# Substitutions in a nanobody against Yersinia pestis secreted chorismate mutase

A tyrosine flanked by charged residues marks the helical surface that this nanobody faces on the chorismate mutase domain of secreted chorismate mutase from Yersinia pestis. The structures and binding effects described here, however plausible, are computed rather than measured.

Target sequence: QQCGQTAPLINERLSYMKDVAGYKAENHLPIEDRIQEEKVINSAMAQAESLGLNGESIKPLMVAQINAAKAIQYRYR

Starting nanobody: QLQLVESGGGLVQAGGSMRLSCAASRNIETFLMGWHRQAPGKQRELVAKIILDRTNYADSVKGRFTISRDNTKNTVYLQMNSLKVEDTAVYYCAAEDFDTGVEYWGQGTQVTVSS

Computed backbone of the complex, before any changes:
């Protein structure tokens, strides 16, 4: 589900991410978890390979998505 | 690396009630959790979703279905009341982690409503 082409969908996701960032701040939860991020990236690459896609091709997209999510959350803290 | 296991489905008479459970293998308190359903020959559709304190429902189930969560048990529920034959479907639990953008899906539980 790629975002960036449909404004209402983008705004809804940003609203949820804002609420999540606020919740994490109020409950002293971390925004970053590099161990979990690596597990998710590796799992996505393996899944892509099982579907006949090049896993290395999706890694930059996954990294960019994770970094964007962290940047958004840090912005609303 | 999130596993979702649905339970609580089965056969029920029209007008009856049923509660579905979705057990998550780890903490889901910041995830967007949802129930989707797919009837035979139809596309999968969103039924209800919950994130933090916010809930949303498909028009076809408003007033009859209630989504809720218990973060201490890592479990999400769907209470289904006033069931209709058209509610017959496989119901799937889904989760989205906004930190990674990854979606997770359970294997589904069958709900069959007989007249």
């Amino acid at each position: 589900q790629q975002c960036g082409q449909t404004a209402p969908l983008i705004n809804e996701r940003l609203s949820y991410m804002k609420d999540v960032a606020g919740y994490k701040a109020e409950n002293h939860l971390p925004i970053e978890d590099r161990i979990q991020e690596e597990k998710v990236i590796n799992s996505a690459m393996a899944q892509a390979e099982s579907l006949g896609l090049n896993g290395e091709s999706i890694k930059p997209l996954m990294v960019a998505q994770i970094n964007a999510a962290k940047a958004i959350q840090y912005r609303y803290r | 690396q999130l596993q979702l296991v649905e339970s609580g489905g089965g056969l029920v008479q029209a007008g009856g009630s049923m509660r579905l459970s979705c057990a998550a293998s780890r903490n889901i308190e910041t995830f967007l959790m949802g129930w989707h359903r797919q009837a035979p020959g139809k596309q999968r559709e969103l039924v209800a979703k919950i994130i933090l304190d916010r809930t949303n429902y498909a028009d076809s189930v408003k007033g009859r279905f209630t989504i809720s969560r218990d973060n201490t048990k890592n479990t999400v529920y769907l209470q289904m009341n006033s069931l209709k034959v058209e509610d017959t479907a496989v119901y799937y639990c889904a989760a989205e982690d906004f930190d990674t953008g990854v979606e997770y899906w359970g294997q589904g539980t069958q709900v069959t409503v007989s007249s």

Numbering is sequential along each chain and follows no antibody scheme. In the starting model, target Tyr16 is surrounded by the nanobody's Leu32 (CDR1), Lys49, Ile51 and Arg54 (CDR2), and Phe98 (CDR3). Salt bridges engage target Glu12, Arg13, Asp19 and Lys24. Each round modifies the incumbent, the best design so far, and is compared with it.

## Round 1

Changing glycine 101 to asparagine in CDR3 leaves predicted affinity essentially unchanged. Glycine only grazes target Arg13 and Gln65, whereas asparagine hydrogen-bonds to both. The new bonds may merely repay the cost of removing water from polar groups, and the starting design remains the incumbent.

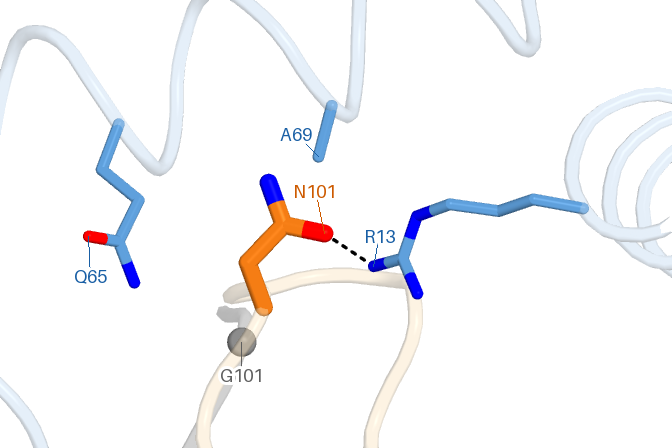
Glycine 101 to asparagine, with the old residue gray, the new one orange, and target Arg13, Gln65 and Ala69 blue. Only one of the repeated predictions is pictured each time, with dashes for its possible hydrogen bonds; the text goes by what most predictions agree on, which may be fewer bonds.

## Round 2

With phenylalanine 31 to aspartate in CDR1, predicted affinity falls slightly. Neither residue contacts the target steadily, but interactions elsewhere are lost, including the hydrogen bond from nanobody Asp99 to target Gln73, while others form. The ring may help support the loop, and phenylalanine stays.

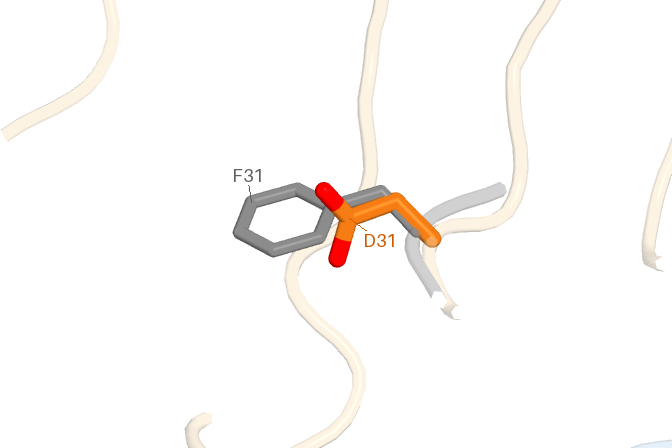
Phenylalanine 31 to aspartate, with no target residue near enough to draw.

## Round 3

Arginine 26 to leucine in CDR1 and leucine 52 to isoleucine in CDR2 together make no appreciable difference to predicted affinity. Position 26 gives up a marginal contact with target Gln36, while either isomer at 52 rests against target Asp19 and Tyr23. The individual effects cannot be separated, and the pair is not adopted.

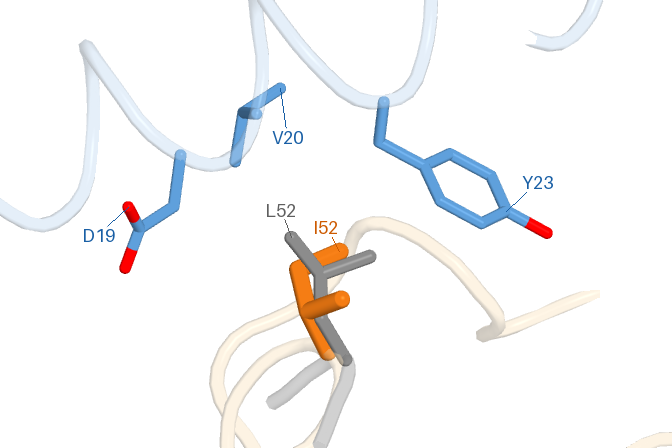
Leucine 52 to isoleucine beside target Asp19, Val20 and Tyr23.

## Round 4

Valine 102 to isoleucine in CDR3 is predicted to destabilize the complex. Valine lightly touches target Val40, Met62 and Gln65. Isoleucine settles against Val40, but nanobody Thr100 loses contact with target Ile66, suggesting that the added bulk displaces the loop. Valine is retained.

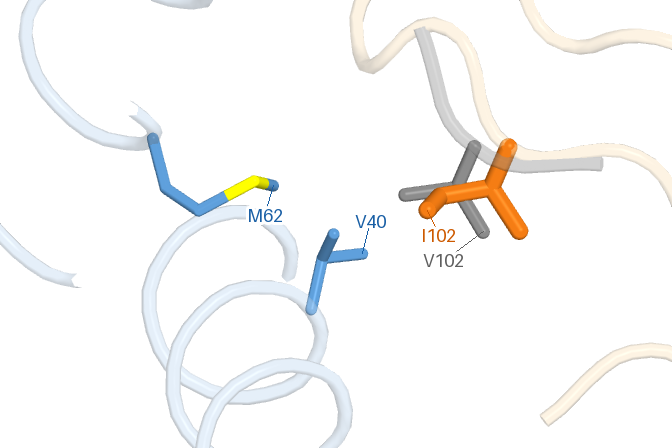
Valine 102 to isoleucine near target Val40 and Met62.

## Round 5

When arginine 54 to tyrosine in CDR2 accompanies valine 102 to threonine in CDR3, predicted affinity falls sharply. In the incumbent, Arg54 hydrogen-bonds to target Ser15, lies against Tyr16 and forms a salt bridge with Asp19, which neutral tyrosine cannot reproduce. The variant cannot be placed reliably on the target, however, and either substitution could be responsible. Both are discarded.

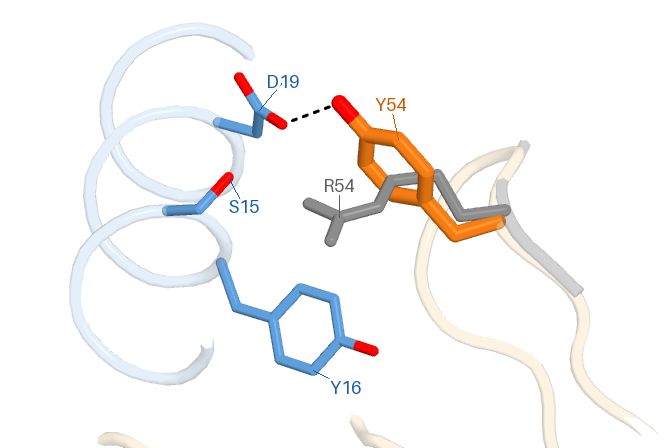
Arginine 54 to tyrosine with target Ser15, Tyr16 and Asp19.

## Round 6

Shortening glutamate 96 to aspartate in CDR3 is predicted to stabilize the complex slightly. Glutamate forms a salt bridge with target Arg13, whereas aspartate has no persistent target contact. The contacts do not explain the gain, although the bridge appears dispensable. The Asp96 design becomes the incumbent.

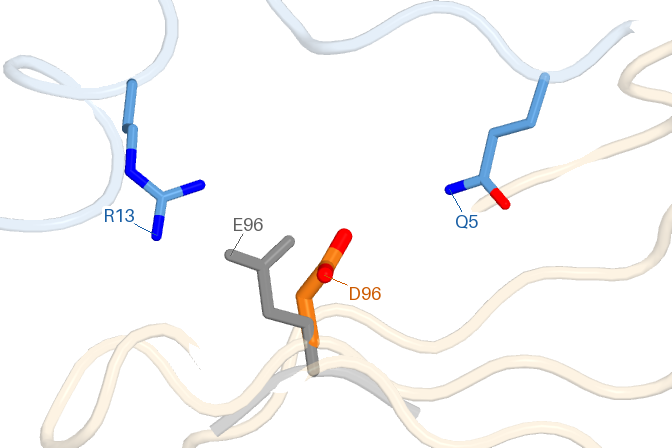
Glutamate 96 to aspartate near target Gln5 and Arg13.

## Round 7

Arginine 54 to threonine in CDR2, combined with phenylalanine 98 to glutamate in CDR3, is predicted to destabilize the complex greatly. The pair removes both the positive partner of target Asp19 and a ring that covers target Arg13, Tyr16 and Met17. Either loss could matter, and no dependable binding geometry emerges to distinguish them. The incumbent stands.

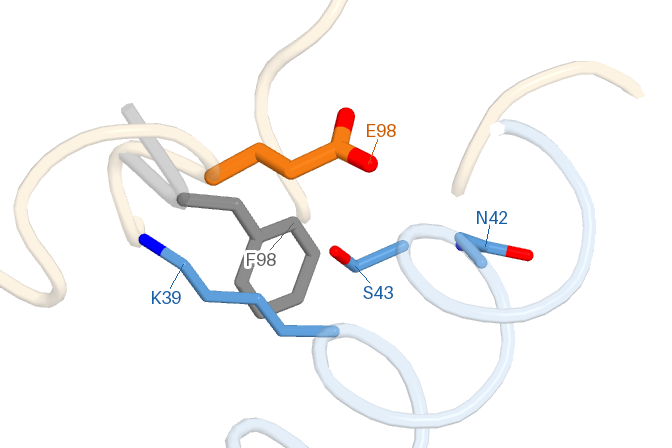
Phenylalanine 98 to glutamate, with the old binder overlaid on the new pose near target Lys39, Asn42 and Ser43.

## Round 8

Glycine 101 to asparagine returns, now alongside Asp96, and predicted affinity holds level. Asparagine again replaces glancing contacts with hydrogen bonds to target Arg13 and Gln65, this time including the Gln65 backbone. Additional hydrogen bonds need not yield a net benefit, and the incumbent is unchanged.

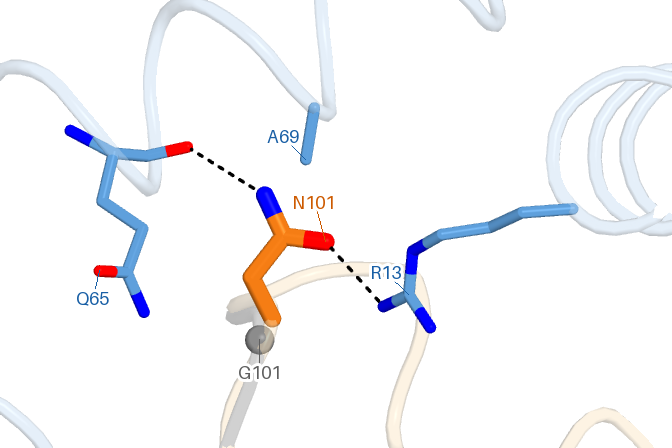
Glycine 101 to asparagine beside target Arg13, Gln65 and Ala69.

## Round 9

With arginine 26 to asparagine in CDR1 and arginine 54 to histidine in CDR2, predicted affinity decreases. Position 26 loses its packing against target Gln36. His54 offers target Asp19 a hydrogen bond in place of a salt bridge and no longer reaches target Ser15 or Tyr16. Nanobody Leu32 and Lys49 also lose interactions with that tyrosine. This erosion plausibly explains the result, but neither substitution is isolated, and neither is kept.

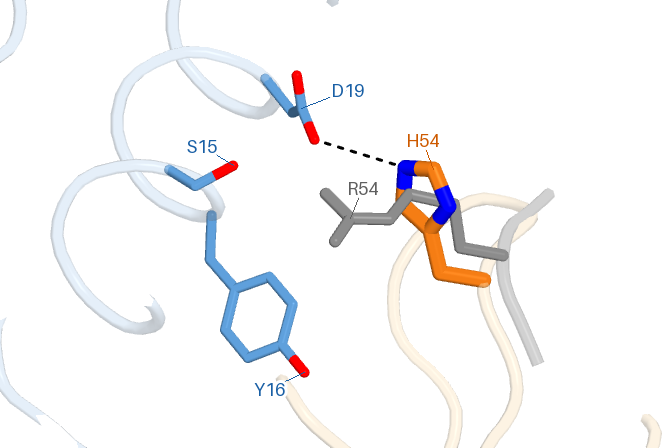
Arginine 54 to histidine with target Ser15, Tyr16 and Asp19.

## Round 10

Tyrosine 104 to valine in CDR3 is predicted to destabilize the complex. The tyrosine only brushes target Val40, and valine makes no lasting contact. Among other rearrangements, nanobody Lys49 loses its hydrogen bond to target Tyr16, so the effect may be indirect. The substitution is dropped.

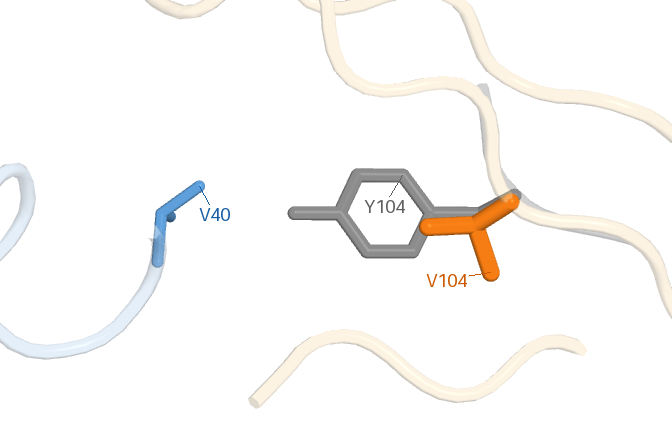
Tyrosine 104 to valine near target Val40.

## Round 11

On changing leucine 32 to proline in CDR1, predicted affinity falls steeply. Leucine lies against target Tyr16, while the variant has no reliably modelled position on the target. Proline lacks an amide hydrogen and restricts the backbone, so it may distort the loop as well as remove packing. Leucine stays.

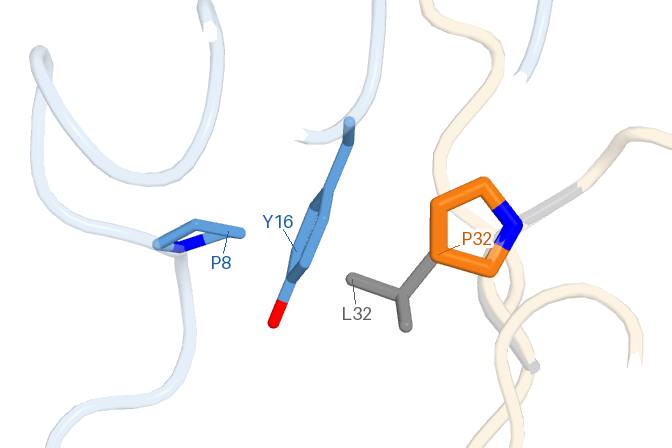
Leucine 32 to proline with target Pro8 and Tyr16.

## Round 12

After leucine 52 to serine in CDR2, predicted affinity decreases. Leucine spans target Asp19 and Tyr23, but serine touches only Tyr23. The nanobody shifts, separating its Thr30 from target Val20 and its Arg54 from target Tyr16. A small polar side chain probably underfills this patch, and the incumbent is retained.

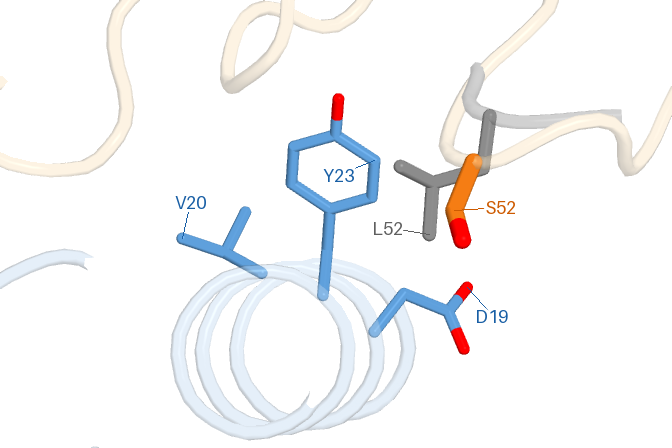
Leucine 52 to serine beside target Asp19, Val20 and Tyr23.

## Round 13

With phenylalanine 98 to leucine and glycine 101 to asparagine, both in CDR3, predicted affinity rises. Leu98 preserves packing against target Arg13 and Tyr16, loses Met17, and hydrogen-bonds to Arg13 through its own backbone. Asn101 bonds to the same arginine and rests against it and target Gln65, although nanobody Thr100 loses its backbone bond to that glutamine.

Because Asn101 alone is neutral in round 8, the gain appears to require Leu98, either by itself or in cooperation with the asparagine. The smaller side chain may let the loop fit more closely around target Arg13. Both substitutions are carried forward.

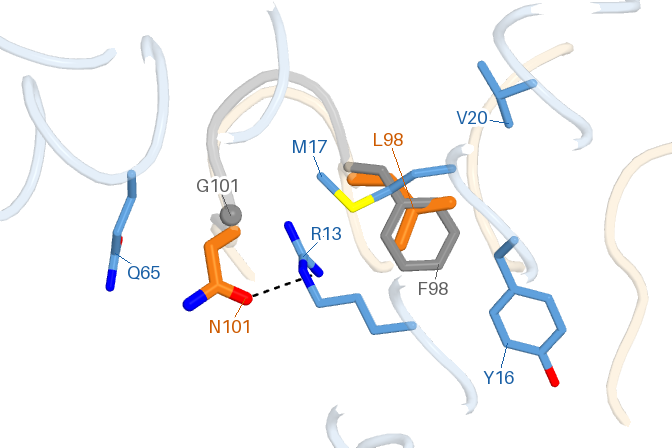
Phenylalanine 98 to leucine and glycine 101 to asparagine with target Arg13, Tyr16, Met17, Val20 and Gln65.

## Round 14

Asparagine 101 to arginine in CDR3 is predicted to destabilize the complex slightly. Packing against target Arg13 and Gln65 persists, but the hydrogen bond to Arg13 gives way to two positive charges in close proximity. Repulsion is the likely cost, and asparagine remains.

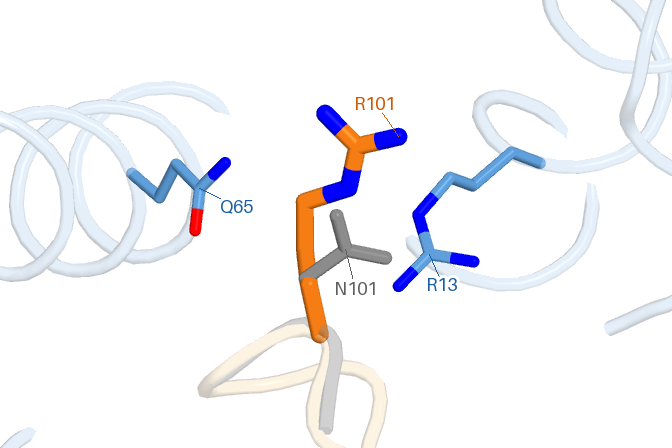
Asparagine 101 to arginine beside target Arg13 and Gln65.

## Round 15

Glutamate 103 to aspartate in CDR3 leaves predicted affinity about the same. Glutamate skims target Thr6, and aspartate skims target Gln2 and Gln5. Side-chain length seems to matter little for so peripheral an acid, and the incumbent stands.

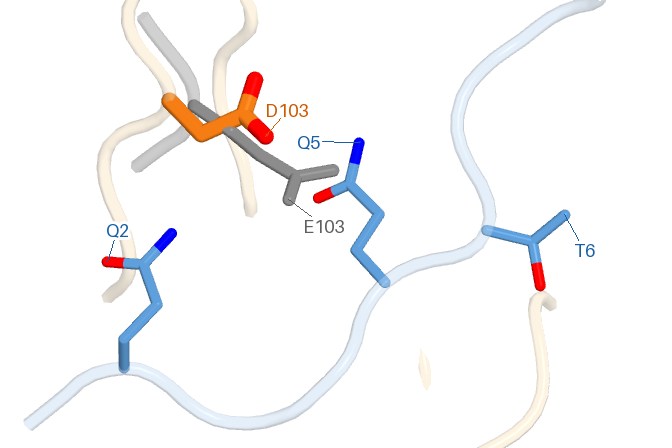
Glutamate 103 to aspartate near target Gln2, Gln5 and Thr6.

## Round 16

With lysine 49 to histidine in CDR2, predicted affinity falls. Histidine keeps the hydrogen bond to target Tyr16 and adds one to Asn11, but the salt bridge with target Glu12 disappears. A shorter, largely neutral side chain seems a poor partner for that carboxylate, and lysine is retained.

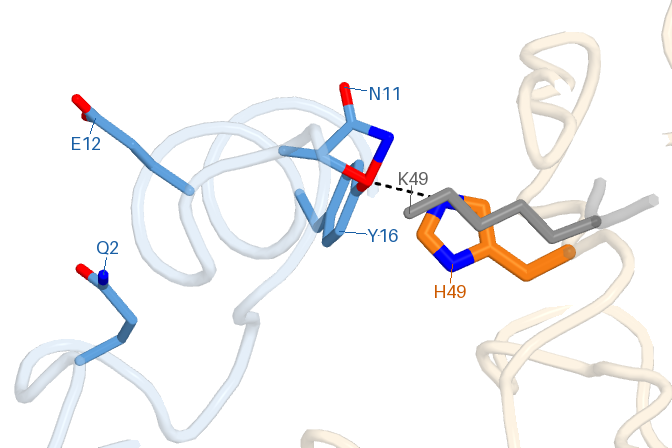
Lysine 49 to histidine with target Gln2, Asn11, Glu12 and Tyr16.

## Round 17

Threonine 30 to leucine in CDR1 is predicted to destabilize the complex. In the incumbent, threonine sits against target Val20 and Tyr23, whereas leucine contacts Tyr23 and Lys24. The larger residue may be unable to nestle against the valine despite being more hydrophobic. Threonine stays.

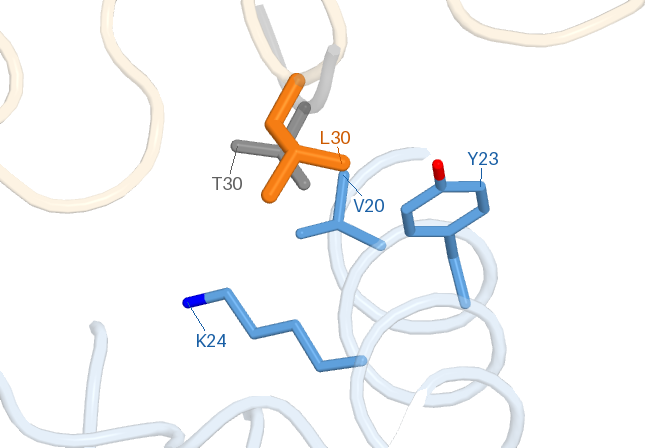
Threonine 30 to leucine beside target Val20, Tyr23 and Lys24.

## Round 18

When leucine 52 to isoleucine is made alone in CDR2, predicted affinity increases. Isoleucine keeps contact with target Asp19 and Tyr23 but not Val20, while nanobody Leu98 gains contact with target Met17. The different branching may subtly reseat the nanobody. The neutral result in round 3 could reflect the accompanying substitution at 26 or the earlier CDR3 sequence. This variant becomes the incumbent.

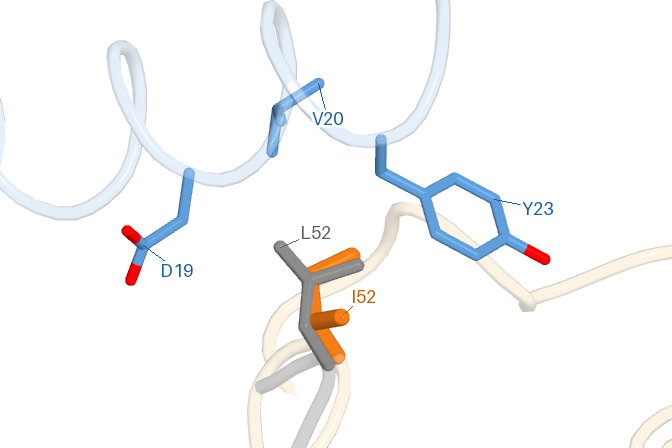
Leucine 52 to isoleucine with target Asp19, Val20 and Tyr23.

## Round 19

On changing threonine 100 to glutamate in CDR3, predicted affinity decreases. Threonine lies against the nonpolar target residues Val40 and Ile66. Glutamate keeps Val40 but leaves Ile66 for target Gln36 and Glu37, where the two carboxylates probably repel. Nanobody Arg54 also loses contact with target Ser15 and Tyr16. The substitution is not adopted.

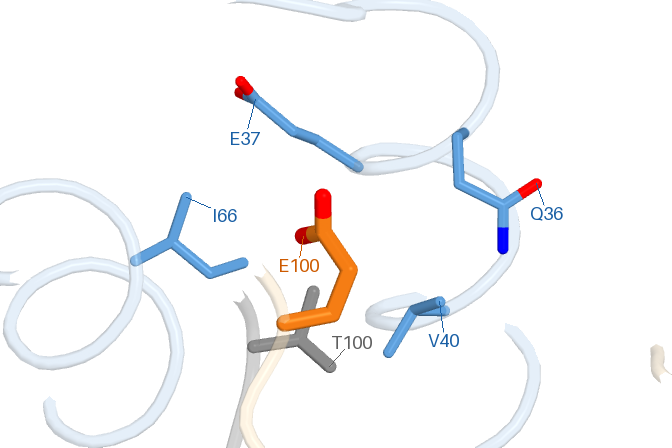
Threonine 100 to glutamate near target Gln36, Glu37, Val40 and Ile66.

## The final design

The best design overall comes from round 18 and carries leucine 52 to isoleucine, glutamate 96 to aspartate, phenylalanine 98 to leucine and glycine 101 to asparagine. Predicted affinity rises greatly relative to the start, although confidence in the modelled interface is only moderate.

Final nanobody: QLQLVESGGGLVQAGGSMRLSCAASRNIETFLMGWHRQAPGKQRELVAKIIIDRTNYADSVKGRFTISRDNTKNTVYLQMNSLKVEDTAVYYCAADDLDTNVEYWGQGTQVTVSS

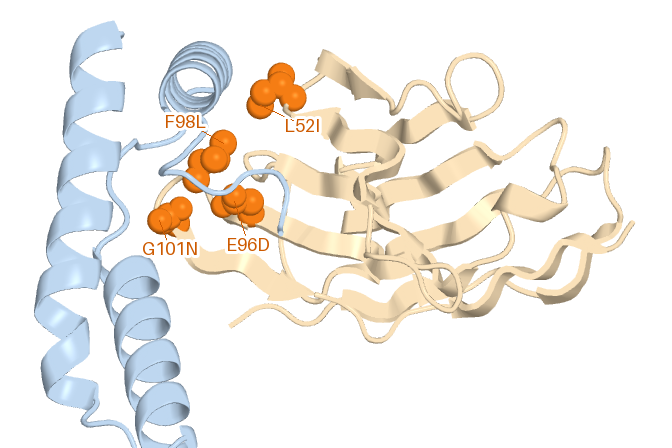
The final complex, with the target pale blue, the nanobody pale orange, and side chains that differ from the start as orange spheres.

## What the target asks of a binder

The predictions favor enclosing target Tyr16 with aliphatic side chains at nanobody positions 32, 51 and 98, while the long, positive Lys49 and Arg54 pair with target Glu12 and Asp19. Around target Tyr23, they favor a compact threonine at nanobody position 30 and an isoleucine at 52. The nanobody's Glu29 bonds to target Tyr23 and its Asp99 to target Lys24 and Gln73, though neither position is varied.

In CDR3, the favored arrangement hydrogen-bonds to target Arg13 through the Leu98 backbone and a neutral Asn101, with a short aspartate at 96 and threonine at 100 against target Val40 and Ile66. The predictions disfavor like charges beside target Arg13 or Glu37 and, on the nanobody, proline at 32, serine at 52, added bulk at 30 or 102, and the tested replacements of the aromatic residues at 31 and 104. They also argue for keeping the positive charges at 49 and 54: every variant lacking one fares worse, although position 54 is only ever changed together with another.